# Mutational analysis of an antibody Fv against a Rhodococcus DUF3263 protein

A threonine at the start of a helix, just beyond a glycine-rich loop, is the most distinctive residue of the site studied here. The target is a DUF3263 domain-containing protein from Rhodococcus, and the binder is an antibody Fv. All structures and outcomes described here come from prediction, not from measurement.

Target sequence: MINDSVIEDAQVIEFARRWLPYGGGTTGDLLVEFGMTPACYVARLRKILAGPAGQCLDPQLRADLDRFVAVRSARN

Starting design: VH: QVQLVQSGAEVKKPGASVKVSCKASGYTDTSYVIHWVRQAPGQGLEYMGWINFKRGITNYAQKFQGRVTMTRDTSISTVYMEVRRLRSDDTAVYYCATGGDSLDVWGQGTLVTVSS VL: DIVMTQSPSSLSASVGDRVTITCRASQNIDNYLHWYQHEPGKAPKLLIYAAKRLAGGVTSRFSGSGSGTDFTLTISTLQPEDFATYYCLQTDQLPFTFGGGTKVDIK

Here is the predicted structure of the unmutated complex.
């Protein structure tokens, strides 16, 4: 189940910023907050980082998110 | 403190429907998700889908899409899982479950027997 | 769907034995792998979450290891109450999928 069309990039970025120091969020938290699975959340973050919202991030946060997504990425 | 209590055992004929309830207690708000899992005799655990209690949004595993409906009644903190057009291989114990990290709180299970 | 392959499907062991159960995912699921104990007539009980973390109230005889695709549940010193069926569950992608289970019987 995905609610991507009603969930703003800023909300996803803020969740990521808050929970990154603690491992990035649990399945339960992601389902409650966004209706997303961890795999969907990582995919959404990857899309955000490749787009305009990602280009405007604080450089430190951008680097942390790039690293998080790389570590959590499923093999293509 | 979170507890899930399910409705009692059911005996149904093929072609009928069954609706199992799962009442949640101990939550301080409505921000939780209820998952449904079943186990047929001699088989392993099988994931069926989930319902977001607050929003009413659902997701069903493809095997159950079209035959299973999950709903909730926010006034009594209860979710329902209905299986339609029952077959004998729907005989199983049905569990509801919830939790933050994974499925860490489970209901007691509801045996649904489908026999002619 | 992600296939979770558990092995062995069953084993016989004695009280005091060290027991190792494995679970392999058909694709990388990071650490979104959880272990459950299931006794007939009871609800499943969470033992280990996020591959390695001990659930509240669970004895430290249980431990989990692994990440990515290969995961292990270890019971360091088997006790009489540990004879049950054990399942892994992945929660990285829908539908969530369980392994086929490992039945631990008394020798």
């Amino acid at each position: 189940m995905i609610n991507d069309s009603v969930i703003e990039d800023a909300q996803v970025i803020e969740f990521a910023r808050r929970w990154l120091p603690y491992g990035g969020g649990t399945t339960g938290d992601l389902l409650v907050e966004f209706g997303m699975t961890p795999a969907c959340y990582v995919a959404r973050l990857r899309k955000i980082l490749a787009g305009p919202a990602g280009q405007c991030l604080d450089p430190q946060l951008r680097a942390d998110l790039d690293r998080f997504v790389a570590v959590r990425s499923a093999r293509n | 403190q979170v507890q899930l209590v399910q409705s009692g055992a059911e005996v149904k004929k093929p072609g009928a429907s069954v609706k199992v309830s799962c009442k949640a207690s101990g939550y301080t708000d409505t921000s939780y998700v209820i998952h449904w899992v079943r186990q047929a005799p001699g088989q392993g655990l099988e994931y069926m889908g989930w319902i977001n209690f607050k929003r009413g949004i659902t997701n069903y595993a493809q095997k159950f899409q079209g035959r299973v409906t999950m709903t909730r009644d926010t006034s009594i903190s209860t979710v329902y899982m209905e299986v339609r057009r029952l077959r004998s291989d729907d005989t199983a114990v049905y569990y509801c479950a919830t939790g933050g990290d994974s499925l860490d709180v489970w209901g007691q299970g509801t045996l649904v027997t489908v026999s002619s | 769907d992600i296939v979770m392959t558990q092995s062995p499907s069953s084993l016989s062991a004695s009280v005091g034995d060290r027991v190792t159960i494995t679970c392999r995912a058909s694709q990388n699921i990071d650490n979104y792998l959880h272990w459950y104990q299931h006794e007939p007539g009871k609800a499943p009980k969470l033992l280990i979450y996020a591959a390695k973390r001990l659930a509240g109230g669970v004895t430290s005889r249980f431990s989990g290891s692994g990440s990515g695709t290969d995961f292990t549940l270890t019971i360091s010193t088997l006790q009489p109450e540990d004879f049950a069926t054990y399942y892994c569950l992945q929660t990285d992608q829908l539908p969530f999928t369980f392994g086929g289970g490992t039945k631990v019987d008394i020798k």

Binder residues carry the prefix VH or VL and are numbered sequentially along each chain, not by an antibody scheme. Unprefixed residues belong to the target.

In the starting model, the threonine, Thr27, is held by hydrogen bonds from VL Thr91 and packs against VL Phe96. Further along its helix, Leu31 and Val32 offer a hydrophobic patch to VH, while Thr37, Pro38 and Ala39 face CDR-L3. Each trial introduces one mutation into the working design, the best obtained up to that point.

Trial 1. VL Phe96Trp enlarges a CDR-L3 ring that packs on target Thr27 and Leu31. Predicted affinity is maintained, and the working design is unchanged. The pose shifts, and the indole keeps Thr27 but leaves Leu31. The backbone hydrogen bond to Thr27 passes from VL Thr91 to VL Asp92, VH Asp101 bonds to Thr26, and VH Ile57 reaches Gly35. These gains and losses appear to cancel.

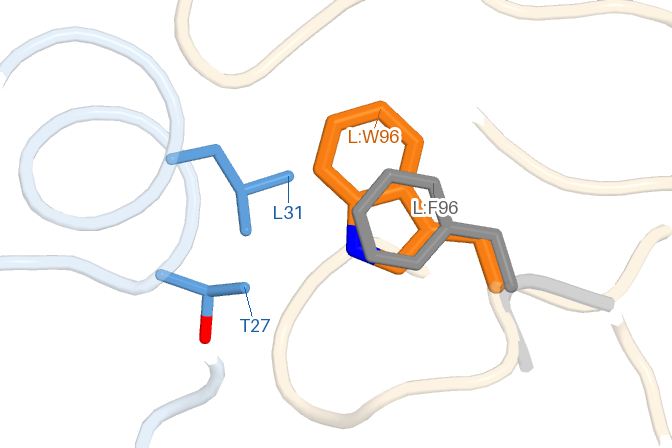
VL Phe96Trp near target Thr27 and Leu31, with the old binder laid onto the new pose; the old side chain is gray, the new one orange and the target residues blue. Only one of the repeated predictions is pictured each time, with dashes for its possible hydrogen bonds; a bond that most other predictions lack is treated as absent in the text.

Trial 2. VH Val33Leu lengthens a CDR-H1 side chain resting on target Leu31 and Val32. The mutation is likely a setback for binding and is dropped. The variant cannot be placed reliably on the target, so no contacts are available to explain the result.

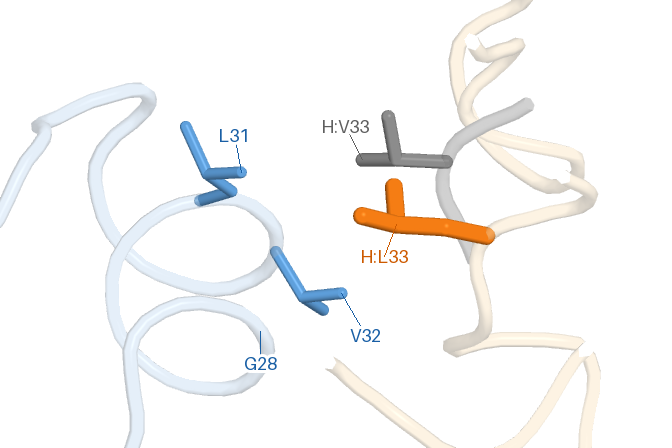
VH Val33Leu with target Gly28, Leu31 and Val32.

Trial 3. VL Asp92Tyr alters a CDR-L3 residue whose backbone hydrogen-bonds to that of target Ala39. In terms of predicted binding, it is neither a gain nor a loss, and aspartate stays. Tyrosine preserves the bond and packs on Pro38 and Ala39, while VL Phe96 reaches Thr37. This surface evidently admits a ring, though the added packing seems too modest to matter.

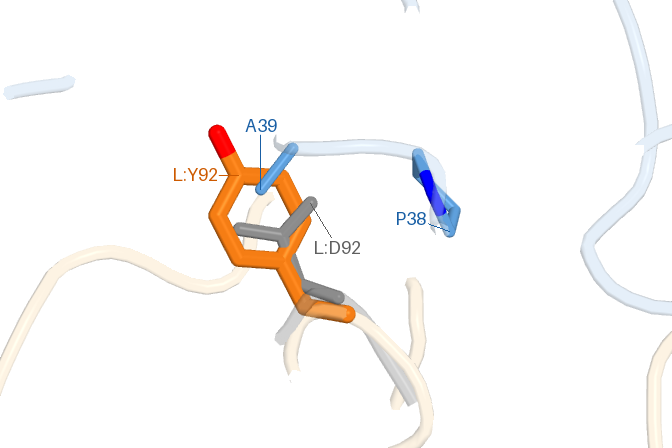
VL Asp92Tyr with target Pro38 and Ala39.

Trial 4. VH Tyr32Trp replaces a CDR-H1 residue that only grazes target Val32. When it is introduced, modelled binding is weakened, so tyrosine is retained. No trustworthy pose emerges. Since tyrosine makes so little contact, its role may lie in shaping the loop.

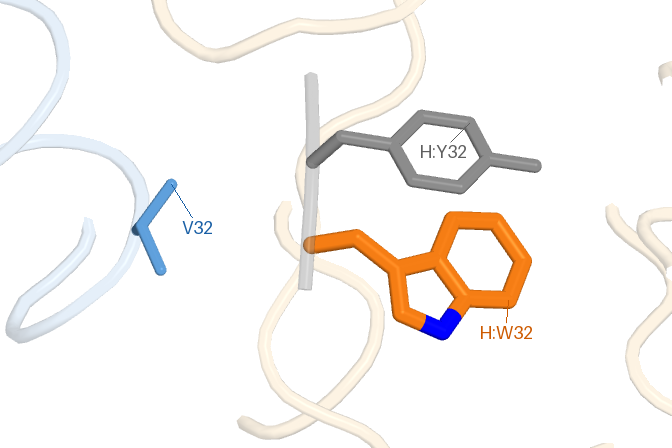
VH Tyr32Trp beside target Val32.

Trial 5. VL Asp30His removes a CDR-L1 carboxylate lying against target Arg72. Predicted affinity worsens, and the mutation is set aside. The model of the complex is too uncertain to interpret, but a largely neutral histidine would plausibly complement arginine less well than an acid does.

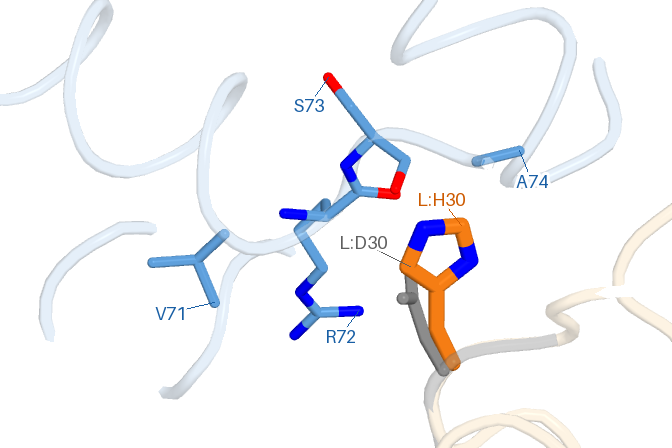
VL Asp30His near target Val71, Arg72, Ser73 and Ala74, with the variant laid onto the earlier design's pose.

Trial 6. VL Gln93Asp shortens, and puts a charge on, a CDR-L3 side chain that packs on target Ala39. It is likely an improvement in binding and enters the working design. The aspartate only brushes Ala39, so the contacts do not account for the gain. A short polar group may simply fit better beside Thr37 and Ala39.

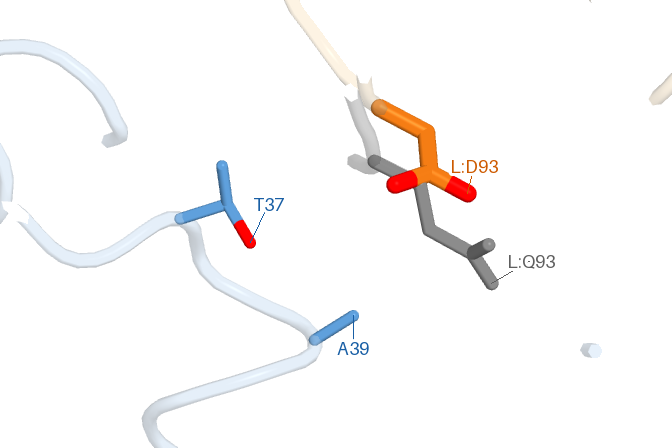
VL Gln93Asp with target Thr37 and Ala39.

Trial 7. VL Asp92Trp replaces an aspartate that, in the current model, forms a salt bridge with target Arg75. In terms of predicted binding, this is an advance on the working design, and it is carried forward. Tryptophan gives up the bridge but covers Pro38, Ala39 and Val42, and its backbone hydrogen-bonds to Ala39. VL Asp30 gains a salt bridge with Arg72, whereas VH Arg55 loses its bond to the Glu33 backbone and VL Tyr32 loses contact with Thr26. The indole's reach to Val42, which tyrosine lacked, may explain the benefit, although the two rings were tried in different backgrounds.

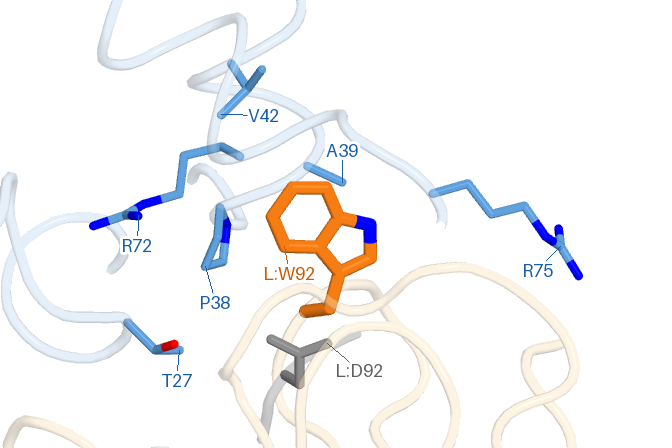
VL Asp92Trp with target Thr27, Pro38, Ala39, Val42, Arg72 and Arg75.

Trial 8. VL Phe96Tyr adds a hydroxyl to the ring lying on target Thr27 and Leu31. With this mutation, computed binding is greatly weakened, and phenylalanine stays. Tyrosine makes only slight contact with either residue, and VL Tyr32 loses its hydrogen bond to the Gly25 backbone, though VL Asp93 now meets Thr37. Because the larger tryptophan was tolerated earlier, the likelier problem is a polar hydroxyl in a nonpolar contact.

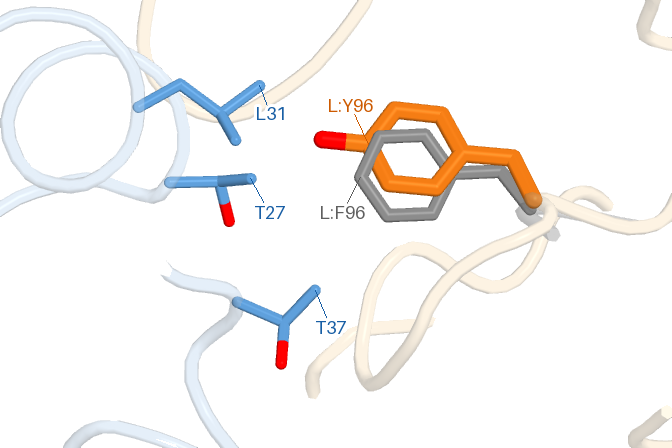
VL Phe96Tyr with target Thr27, Leu31 and Thr37.

Trial 9. VH Arg55Ser truncates a CDR-H2 residue that now rests on target Ile2. Predicted affinity holds level, and the working design keeps arginine. Serine makes no persistent contact, which suggests that this peripheral interaction contributes little.

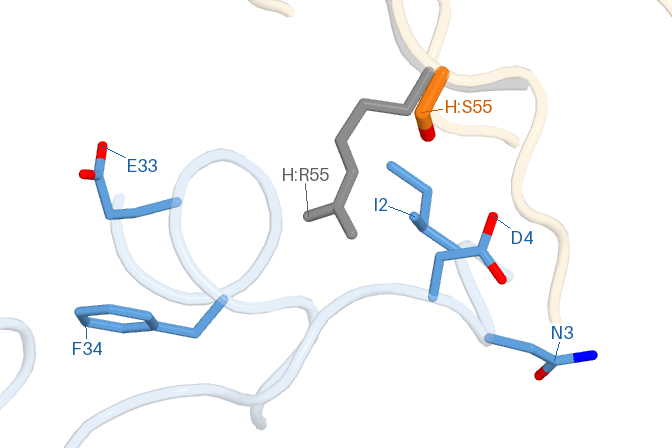
VH Arg55Ser with target Ile2, Asn3, Asp4, Glu33 and Phe34.

Trial 10. VH Val33Leu is tried again, now alongside VL Trp92 and VL Asp93, with the valine still on target Leu31 and Val32. This time it is likely a wash for binding, and it is not adopted. Leucine packs on the same pair, and VL Trp92 gains contact with Arg72. The revised CDR-L3 may steady the complex enough to tolerate leucine, but the extra carbon helps in neither background.

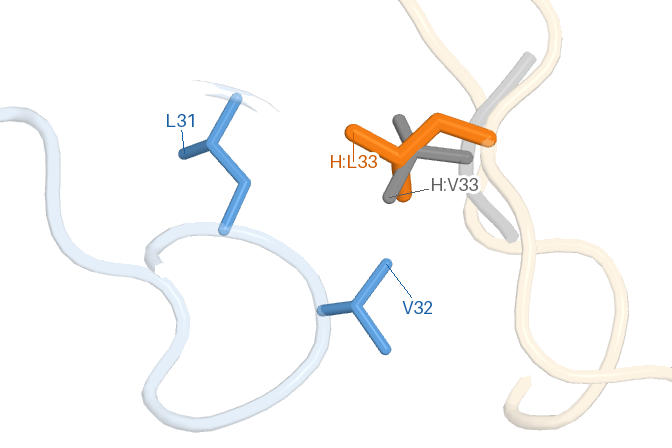
VH Val33Leu with target Leu31 and Val32.

Trial 11. VL Phe96Arg exchanges the ring on target Thr27 and Leu31 for a flexible, charged side chain. In terms of modelled binding, it is a large step backward and is discarded. No dependable pose is found. Together with the tyrosine result, this suggests that the contact tolerates polar ends poorly, and burying a charge would be especially costly.

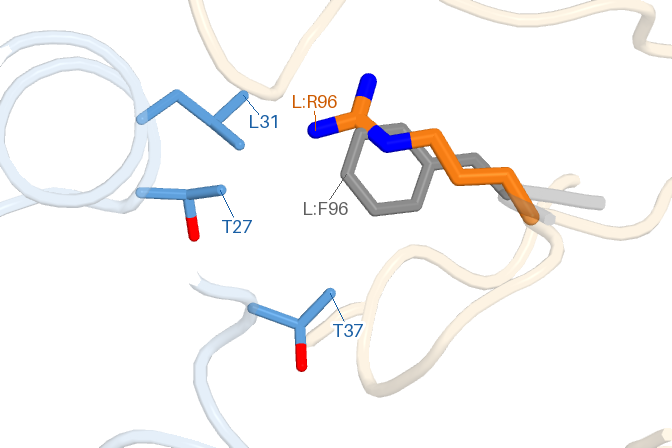
VL Phe96Arg with target Thr27, Leu31 and Thr37.

Trial 12. VH Ser31Ile puts a branched hydrocarbon where serine just skims target Val32. Once it is introduced, predicted binding is weakened, so serine remains. Isoleucine finds no stable partner, and VL Trp92 loses Val42 while VH Trp50 picks up Ile2. The mutation seems to disturb the fit without adding packing of its own.

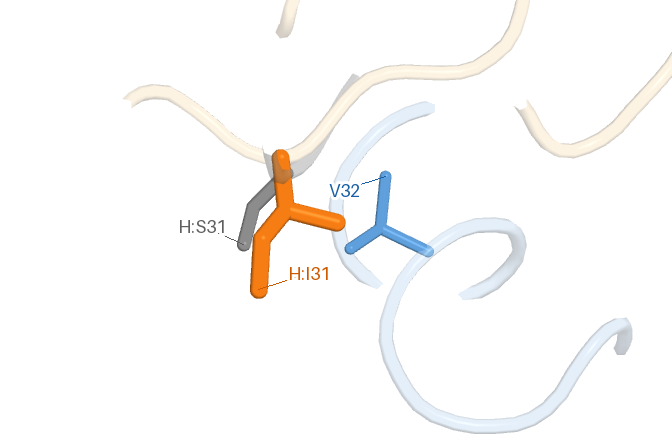
VH Ser31Ile beside target Val32.

Trial 13. VL Leu94Ala trims a CDR-L3 side chain that packs on target Thr37. Predicted affinity improves, and alanine joins the working design. It scarcely reaches Thr37, but VL Phe96 now packs there, and VH Asn52 gains a hydrogen bond to the Leu31 backbone. Removing bulk probably lets these other residues settle closer to the target.

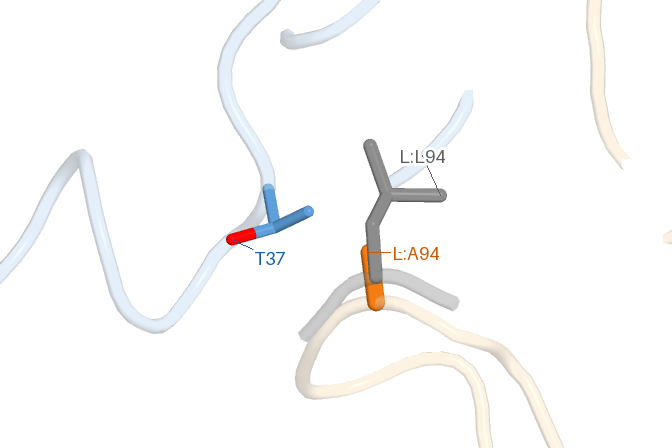
VL Leu94Ala beside target Thr37.

Trial 14. VH Ile57Arg changes a CDR-H2 residue with no consistent target contact. It likely makes no difference to binding and is left out. Arginine comes only into glancing contact with Asp4, Ser5 and Phe34. No salt bridge forms with Asp4, so the charge presumably stays solvated.

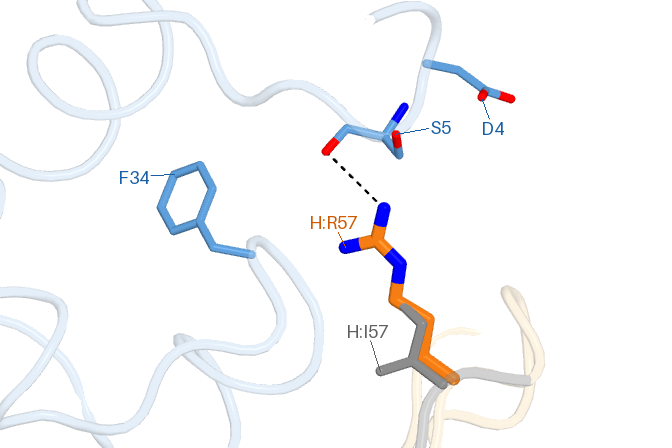
VH Ile57Arg with target Asp4, Ser5 and Phe34.

Trial 15. VH Gly100Asp adds a side chain in CDR-H3, where the backbone hydrogen-bonds to that of target Gly28. In terms of predicted binding, it is level with the working design, which keeps glycine. The Gly28 bond survives and the backbone also bonds to Thr26, but the carboxylate lies close to Asp29. Repulsion between the two acids may offset the added bond.

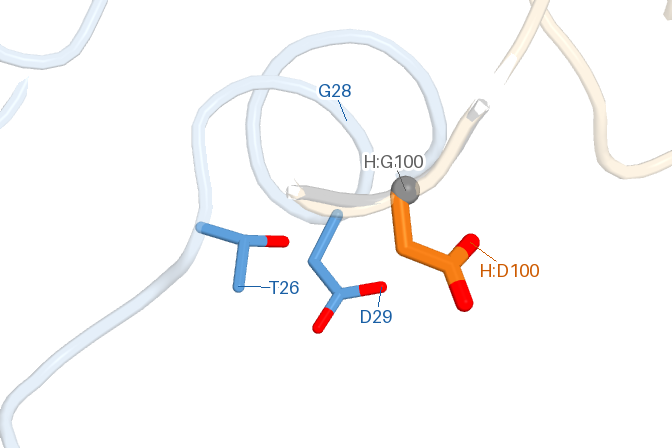
VH Gly100Asp with target Thr26, Gly28 and Asp29.

Trial 16. VH Tyr32Lys substitutes a charged chain for the ring at the edge of target Val32. When it is introduced, computed binding is weakened, and the mutation is rejected. Lysine touches Val32 just as lightly, leaving the loss unexplained by contacts. As tryptophan also fared worse, tyrosine may be supporting the conformation of CDR-H1.

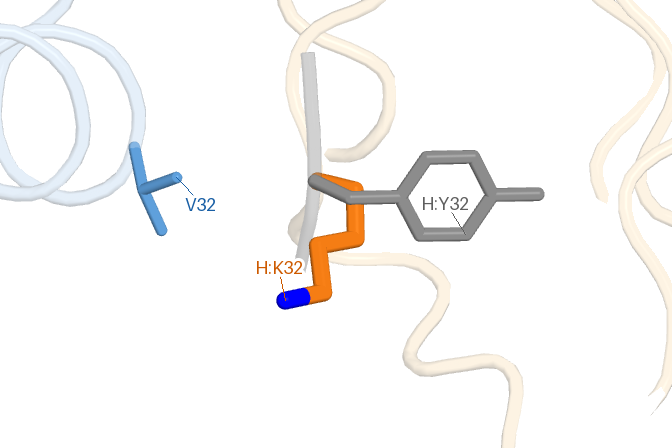
VH Tyr32Lys beside target Val32.

The best design overall carries VL Asp92Trp/Gln93Asp/Leu94Ala, three adjacent mutations in CDR-L3. It is predicted to bind far better than the starting design, although the modelled interface is only moderately confident.

Final design: VH: QVQLVQSGAEVKKPGASVKVSCKASGYTDTSYVIHWVRQAPGQGLEYMGWINFKRGITNYAQKFQGRVTMTRDTSISTVYMEVRRLRSDDTAVYYCATGGDSLDVWGQGTLVTVSS VL: DIVMTQSPSSLSASVGDRVTITCRASQNIDNYLHWYQHEPGKAPKLLIYAAKRLAGGVTSRFSGSGSGTDFTLTISTLQPEDFATYYCLQTWDAPFTFGGGTKVDIK

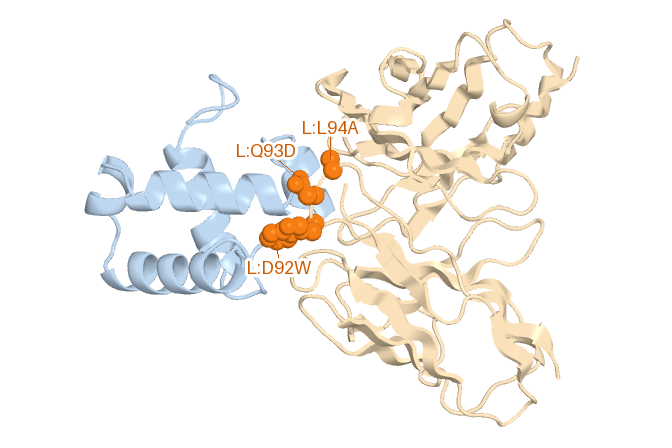
The whole final complex, with the target pale blue, the binder pale orange and the side chains that differ from the start as orange spheres.

The predictions favor an interface centered on target Thr27 and Leu31. VL Thr91 hydrogen-bonds to Thr27, and VL position 96 is best served by a nonpolar ring, with phenylalanine spanning Thr27, Leu31 and Thr37. VH Val33 and VH Trp50 cover the hydrophobic patch around Leu31, while VL Tyr32, VH Gly100 and VH Asn52 bond to the target backbone at Gly25, Gly28 and Leu31, respectively. Of these residues, VL Thr91, VL Tyr32, VH Trp50 and VH Asn52 were never mutated, so their importance rests on contacts alone.

Along CDR-L3, the models favor a broad aromatic at VL 92 over Pro38, Ala39 and Val42, an aspartate at VL 93, which hydrogen-bonds to Thr37 in the final complex, and a small residue at VL 94. An acid at VL 30 suits Arg72. The predictions argue most strongly against a hydroxyl or positive charge at VL 96, and also against replacing VH Tyr32 or placing a bulky hydrophobe at VH 31. Leucine at VH 33 is neutral at best, and the mutations tried at VH 55, VH 57 and VH 100 offer no predicted gain.